# Fitting a minibinder to a charged and greasy antitoxin surface

A site that mixes hydrophobic side chains with lysines and arginines poses an awkward chemical problem: a binder has to cover the greasy parts without stranding the charges away from water. The target here was such a case, an antitoxin Xre/MbcA/ParS-like toxin-binding domain-containing protein from Thermodesulfobacteriota.

Target sequence: MPNANTTKDISIKGKKPPKKGRIRVPGTDARKENGLGRTSIDFNTGQKTIRYPTPTGITPNPMGNFFADNTEERQKLATLVTRLFSRWELSTADQLELLGLSPTSRAMLGKYRKGEALPSTRDILDRVGWLMAIHKSLRILYPQNPEICYSWVKRRNQLLGNLTPLEMMKEQGIIGLYRVTRFLDYLREH

The starting minibinder had 63 residues and two helices: MRFEFNEDAFDFPNMTFEDFGRILEDFREEMRENGPSREDIRGRRQFIRAFLNHLQSFIDEDQ

A model of the two together, with the target as the first chain:
Amino acid sequence: MPNANTTKDISIKGKKPPKKGRIRVPGTDARKENGLGRTSIDFNTGQKTIRYPTPTGITPNPMGNFFADNTEERQKLATLVTRLFSRWELSTADQLELLGLSPTSRAMLGKYRKGEALPSTRDILDRVGWLMAIHKSLRILYPQNPEICYSWVKRRNQLLGNLTPLEMMKEQGIIGLYRVTRFLDYLREH
Amino acid sequence: MRFEFNEDAFDFPNMTFEDFGRILEDFREEMRENGPSREDIRGRRQFIRAFLNHLQSFIDEDQ
């Protein structure tokens, strides 16, 4: 595929403990005056940030298709997601289930832990994309509370019908991952 | 003029995965409209690598 001249110029300035990640990202325009894109103000903190703008109206998008063509990126995702599962202290059975793999695929988990690339199939890549999104949202919500960040998926939550997020993700399949992702987006906005 | 990837231009600590996806979509749209260059492909790859490394550092650092 021929290459586009796409670039991003984003800068961080006046950084404070962030509360919201909804600040718009500046475009690819390398304007010298602001050099860093558009300036945004976080109304909750007054913190000034500069982000690359994105067009509005973005629907939730499974991220798997961005990684399907790059083996090195799929290798990194394999180690990321398996380390995340270890930090969440998930059983092997739960790890397999969250990836949509057969309960008999324990050997494949071992290979992913060692950095073998995830397959380029949309189901597993989309699942991993939403698992990474959940992790990132938890890090934004609990930047100084890693105990909460990594235990959250196992804590019962009244707003989820008194299920744990892990139960929801297991019982509802890939839709459960998406719903937990959206729930965390709701929490970040409120 | 060619633009190089500048990791310091990104607010990775506050970048949601949705923000990351929007930036990737912007890369795709610009490459489609303007034709890709080697530097643009490298820049996109560097951006992806930096974001994923940032996620890894959270996981490793919080042990």

All structures and changes in binding were computed predictions, and none was measured at the bench. Each design was made from the best one so far, called the reference, and its substitutions were carried forward only if it brought a predicted gain. The binder generally shifted on the target between models, so contacts also changed far from the substitutions.

## 1. F3L+D19V

F3L+D19V left predicted binding about the same. Binder position 3, in a loop, made no lasting target contact as phenylalanine or leucine. In helix 1, D19 had only grazed target R51, and valine found no partner, so there was little to lose.

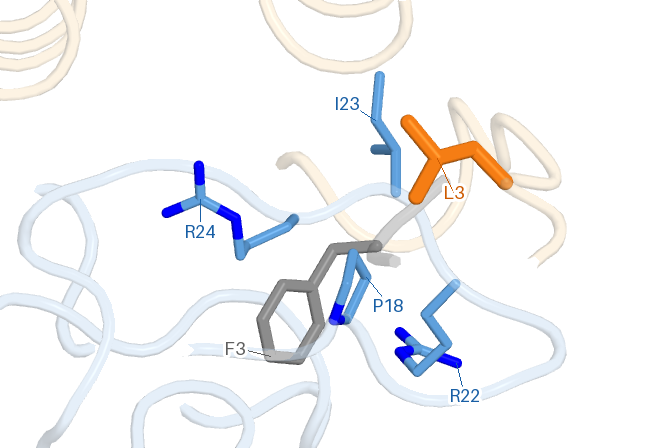
F3L near target P18, R22, I23 and R24, with the old binder overlaid on the new pose, the old side chain gray, the new one orange and target residues blue. Throughout, dashed lines are the polar contacts of just the one model drawn; the text follows the consensus of the predictions, so the two can differ.

## 2. F17V+F20Y

F17V+F20Y brought a predicted loss. From helix 1, F17 had rested against target M63, G129, M132 and A133, whereas valine reached only A133. Tyrosine at position 20 kept target M63 but lost F67. Either the smaller side chain or the added hydroxyl could have suited this hydrophobic patch poorly.

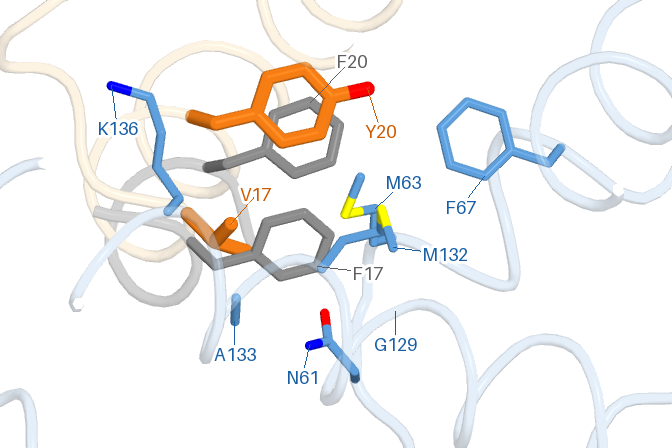
F17V+F20Y among target M63, F67, G129, M132 and A133.

## 3. A9G+D11L+P13Y

The loop substitutions A9G+D11L+P13Y gave a predicted loss. Position 9 stayed out of contact, L11 picked up target F43, and Y13 preserved the backbone hydrogen bond to target K136. Elsewhere, binder F51 and L55 slipped off that lysine. Adding glycine and removing proline may have loosened the loop.

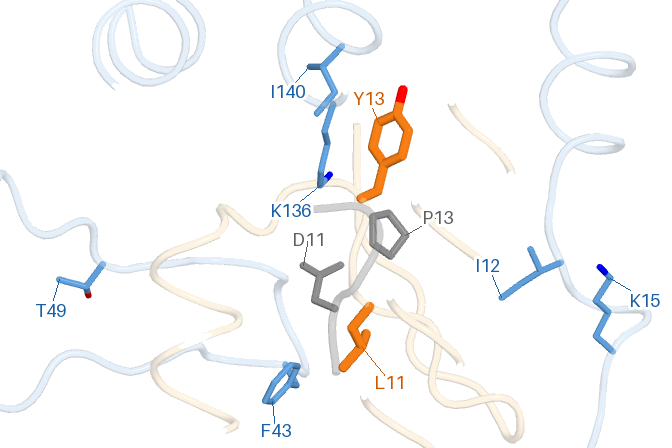
P13Y and D11L with target F43, K136 and I140.

## 4. D26P+N34D

A predicted loss followed D26P+N34D. Neither helix 1 position engaged the target before or after, so direct contacts did not explain it. Proline lacks the amide hydrogen that a helix needs, making distortion of helix 1 a plausible cause, although N34D was not tested separately.

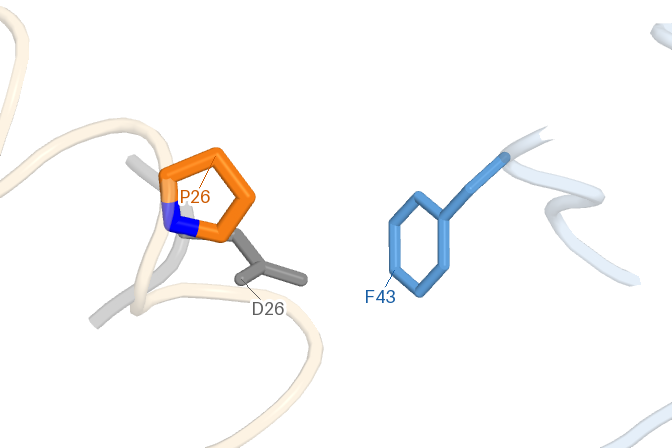
D26P and target F43, with the old binder overlaid on the new pose.

## 5. R22D+F58E+I59L

R22D+F58E+I59L produced a predicted gain and became the reference. Near the end of helix 2, F58 had leaned against target K136 and R139. Glutamate instead formed a salt bridge with K136 and a hydrogen bond to target H135, keeping the backbone bond to target Y150. L59 retained isoleucine's contacts with target R83, L84, R87 and H135 and added L80 and Y150. Position 22 merely traded a glancing contact with target T54 for one with R51.

An acid among basic residues made chemical sense, but this design could not apportion the credit.

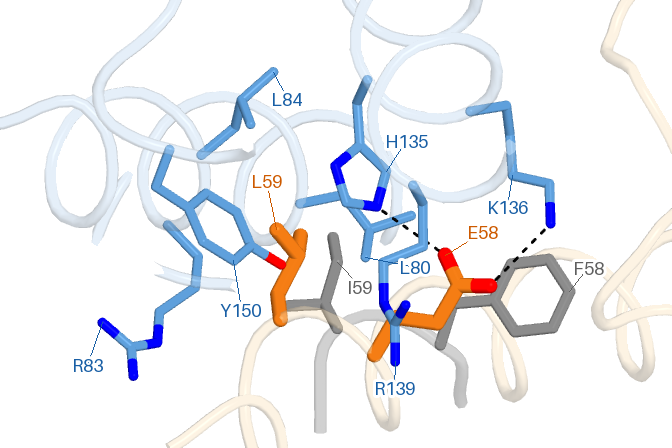
I59L and F58E with target L80, R83, L84, H135, K136, R139 and Y150.

## 6. L52V+L55I+L59D

L52V+L55I+L59D caused a large predicted loss. V52 and I55 kept their predecessors' target partners. D59 gained a salt bridge to target R139 and a hydrogen bond to H135, but gave up packing against L80, R83, L84 and Y150. Binder E58 also lost its bonds to target H135 and K136, pairing with R139 instead. Putting a carboxylate in leucine's greasy niche was probably costly, and two β-branched residues may also have weakened helix 2.

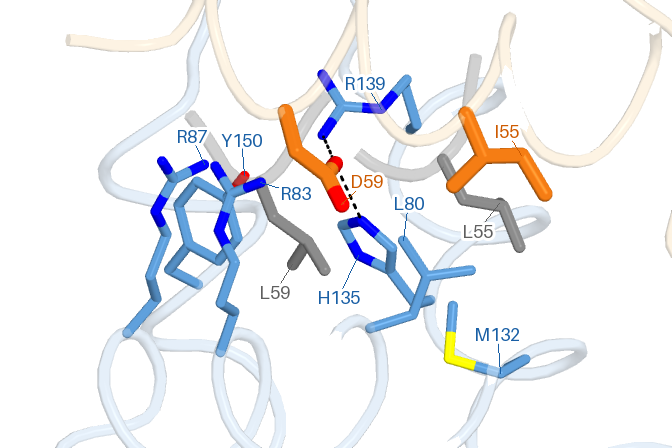
L59D and L55I with target L80, R83, H135, R139 and Y150.

## 7. L24F+D60A

With L24F+D60A, the result was a predicted loss. Phenylalanine at position 24 met target F66 as leucine had, while binder R28 lost hold of that ring. Alanine at position 60 could not replace the salt bridge to target R83 and only brushed it. The missing charge pair was the simplest explanation, though extra bulk at position 24 could have contributed.

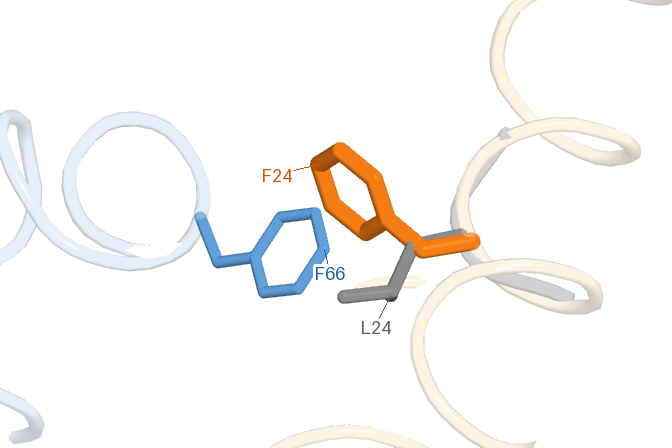
L24F beside target F66, with the old binder overlaid on the new pose.

## 8. M1R+H54Y

M1R+H54Y made no appreciable difference to the prediction. The terminal methionine had touched target P17, a contact that arginine dropped. Position 54 skimmed target K136 as either histidine or tyrosine. Both positions appeared peripheral.

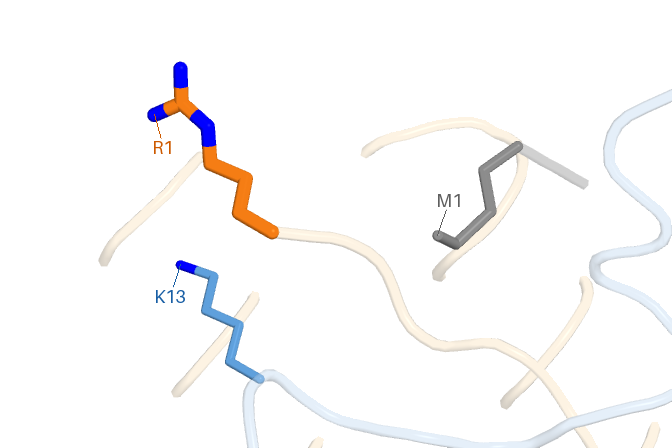
M1R and target K13, with the old binder overlaid on the new pose.

## 9. E4K+E18K+L52Y

Predicted binding held level with E4K+E18K+L52Y. Tyrosine kept leucine's contacts with target K76 and L80 and extended to M63, F67, E73 and L77. However, E18K turned a salt bridge with target R38 into a close approach of two positive charges, while also removing an acid from beside target D185. Binder K4 hardly reached the target. Favorable and unfavorable effects may have cancelled.

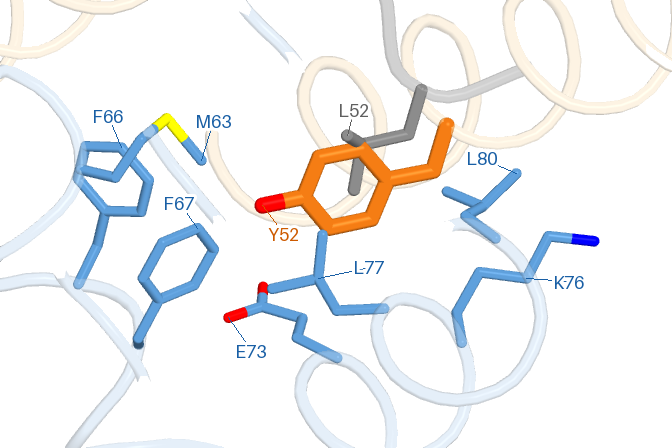
L52Y among target M63, F67, E73, K76, L77 and L80.

## 10. E30Q+L59I

E30Q+L59I was neutral in the prediction, so the reference stood. Position 30 lost only a faint contact with target R24. Isoleucine at position 59 let go of target L80 and Y150 but still lay against R83, L84 and H135. Either aliphatic residue seemed adequate, suggesting that design 5 owed more to its acidic substitutions than to I59L.

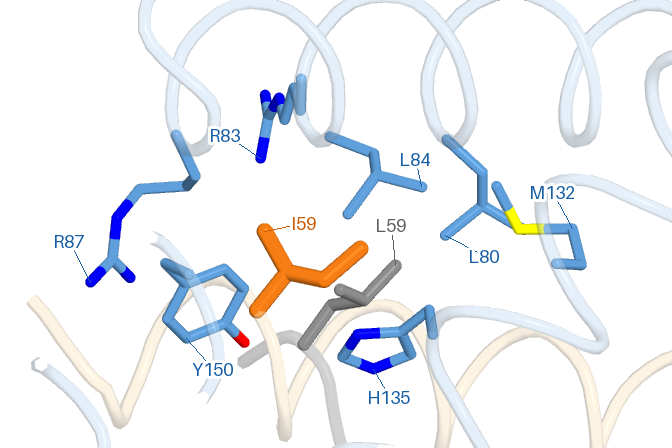
L59I with target L80, R83, L84, H135 and Y150.

## 11. F5D+I48Y

F5D+I48Y led to a large predicted loss. In helix 2, I48 had sat against target F67 and E73. Tyrosine instead contacted M63, F66 and F67, while binder F20 lost F67 and binder M15 lost its backbone bond to target K136. The larger ring may have crowded the patch shared by both helices. Position 5 had no stable target contact in either form, but replacing its ring with a charge could have disturbed the binder's own fold.

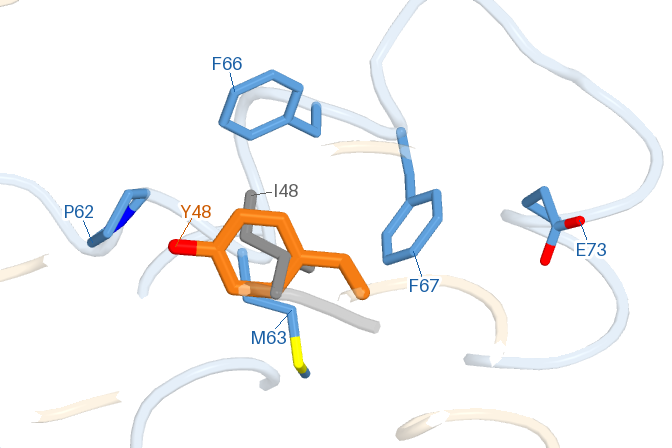
I48Y with target P62, M63, F66, F67 and E73.

## 12. R2S+D19E+R44Q

Neither a predicted gain nor a loss came from R2S+D19E+R44Q. None of the original residues had held a target partner. Afterwards, S2 brushed target S11, I12 and K13, Q44 brushed target F66, and E19 remained free, consistent with tolerant positions at the margin.

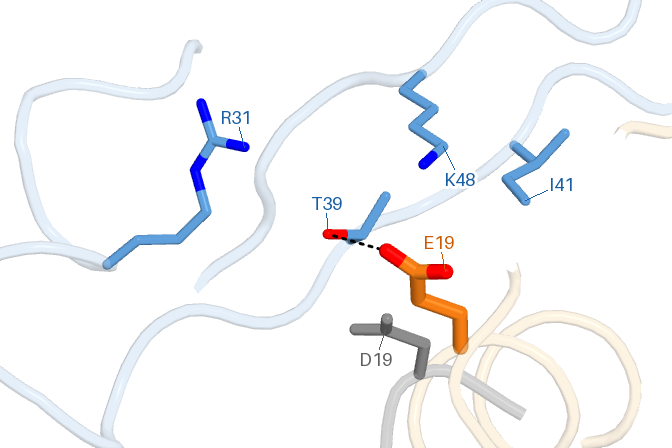
D19E near target R31, T39, I41 and K48.

## 13. E58K+D60K

The double charge reversal E58K+D60K gave a large predicted loss. In the reference, these acids had paired with target K136 and R83, respectively. The new binder could not be placed reliably, so its contacts could not be read. Repulsion between the lysines and this basic surface was the likely cause, with the share of each unknown.

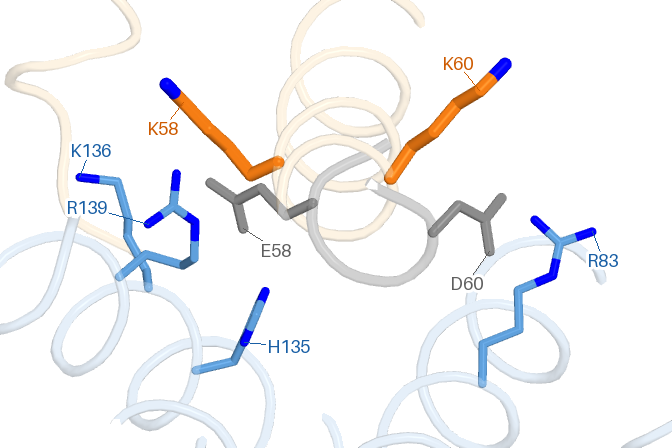
E58K+D60K with target R83, H135, K136 and R139.

## 14. G21L+D62E

G21L+D62E yielded a predicted gain, and both substitutions passed into the new reference. In helix 1, glycine had scarcely touched target P62, whereas leucine settled against N61, M63 and F66. Nearby, binder D22 gained a hydrogen bond to target N61, and binder L24 reached target F67.

In the tail, D62 had engaged target R87, R139, P146 and Y150, but glutamate kept none of these. The contacts therefore pointed to leucine filling unused space, although no design isolated it.

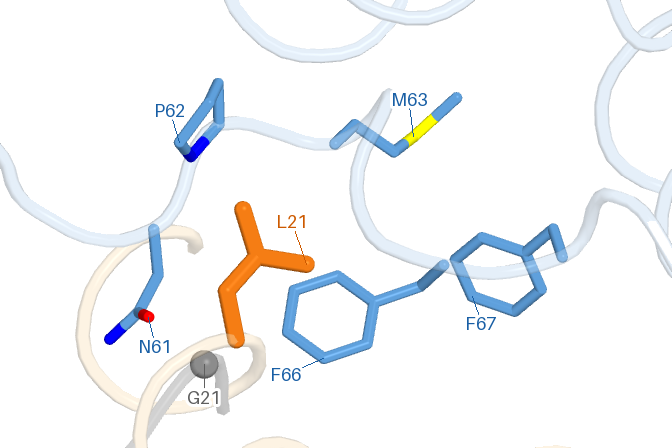
G21L with target N61, P62, M63, F66 and F67.

## 15. F3Y+L55I+Q56E

F3Y+L55I+Q56E left the prediction essentially unchanged and was not carried forward. Position 3 remained out of contact. I55 kept target L80 and K136 and added M132, while E56 replaced glutamine's hydrogen bond to target K76 with a salt bridge. Binder L21 lost target N61 and M63, possibly offsetting those additions. The tolerance of L55I here made it an unlikely sole cause of the loss in design 6.

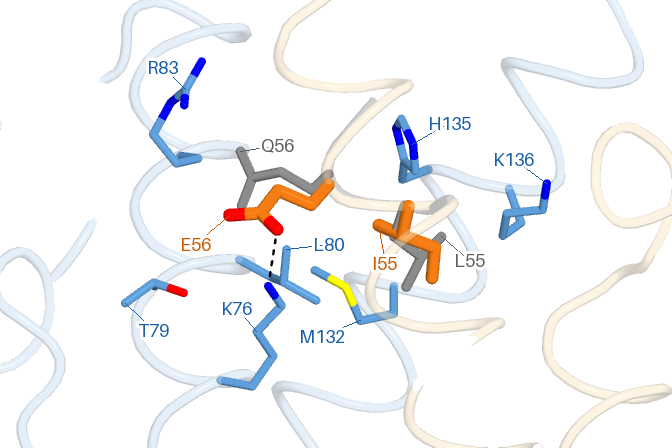
L55I and Q56E with target K76, L80, M132 and K136.

## 16. E18Q+L24A+E29A

E18Q+L24A+E29A resulted in a predicted loss. Glutamine removed the like-charge approach to target D185, and position 29 never engaged the target. Alanine at position 24 kept target F66 but no longer reached F67, and binder D22 lost its bonds to target R38 and N61. Thinner packing and a displaced helix 1 probably outweighed any electrostatic relief.

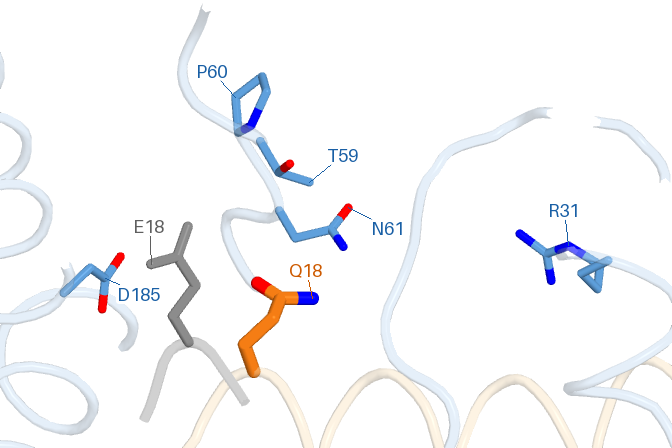
E18Q near target R31, T59, P60, N61 and D185.

## The best design and what this target wants

Design 14 was the best overall, a large predicted gain over the start, and carried G21L+R22D+F58E+I59L+D62E.

Final sequence: MRFEFNEDAFDFPNMTFEDFLDILEDFREEMRENGPSREDIRGRRQFIRAFLNHLQSELDEEQ

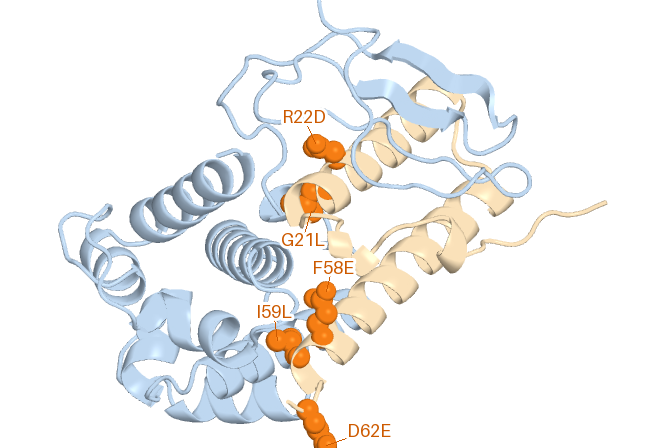
The whole final complex, with the target pale blue, the binder pale orange and the side chains that differ from the start as orange spheres.

The predictions favored a hydrophobic face bordered by acids. In the confidently modelled final interface, binder F17, F20, L21, L24 and I48 covered the target patch around M63, F66 and F67. The preferred pattern was phenylalanine at 17 and 20, with medium-sized aliphatic residues at 21, 24 and 48. Binder L52, L55 and L59 continued this face across target L80, and designs with tyrosine at 52 or isoleucine at 55 or 59 could hold level.

Acids were favored at binder positions 58 and 60, opposite target K136 and R83, and binder D22 paired with target R38. The backbone of binder F12, P13 and M15 also held K136, which argued for preserving that loop's shape.

Because substitutions came in groups, the cautions remain inferences. The predictions disfavored designs with positive charge at binder 58 and 60, a carboxylate at 59, small side chains at 17 or 24, aromatic bulk at 24 or 48, or proline within helix 1.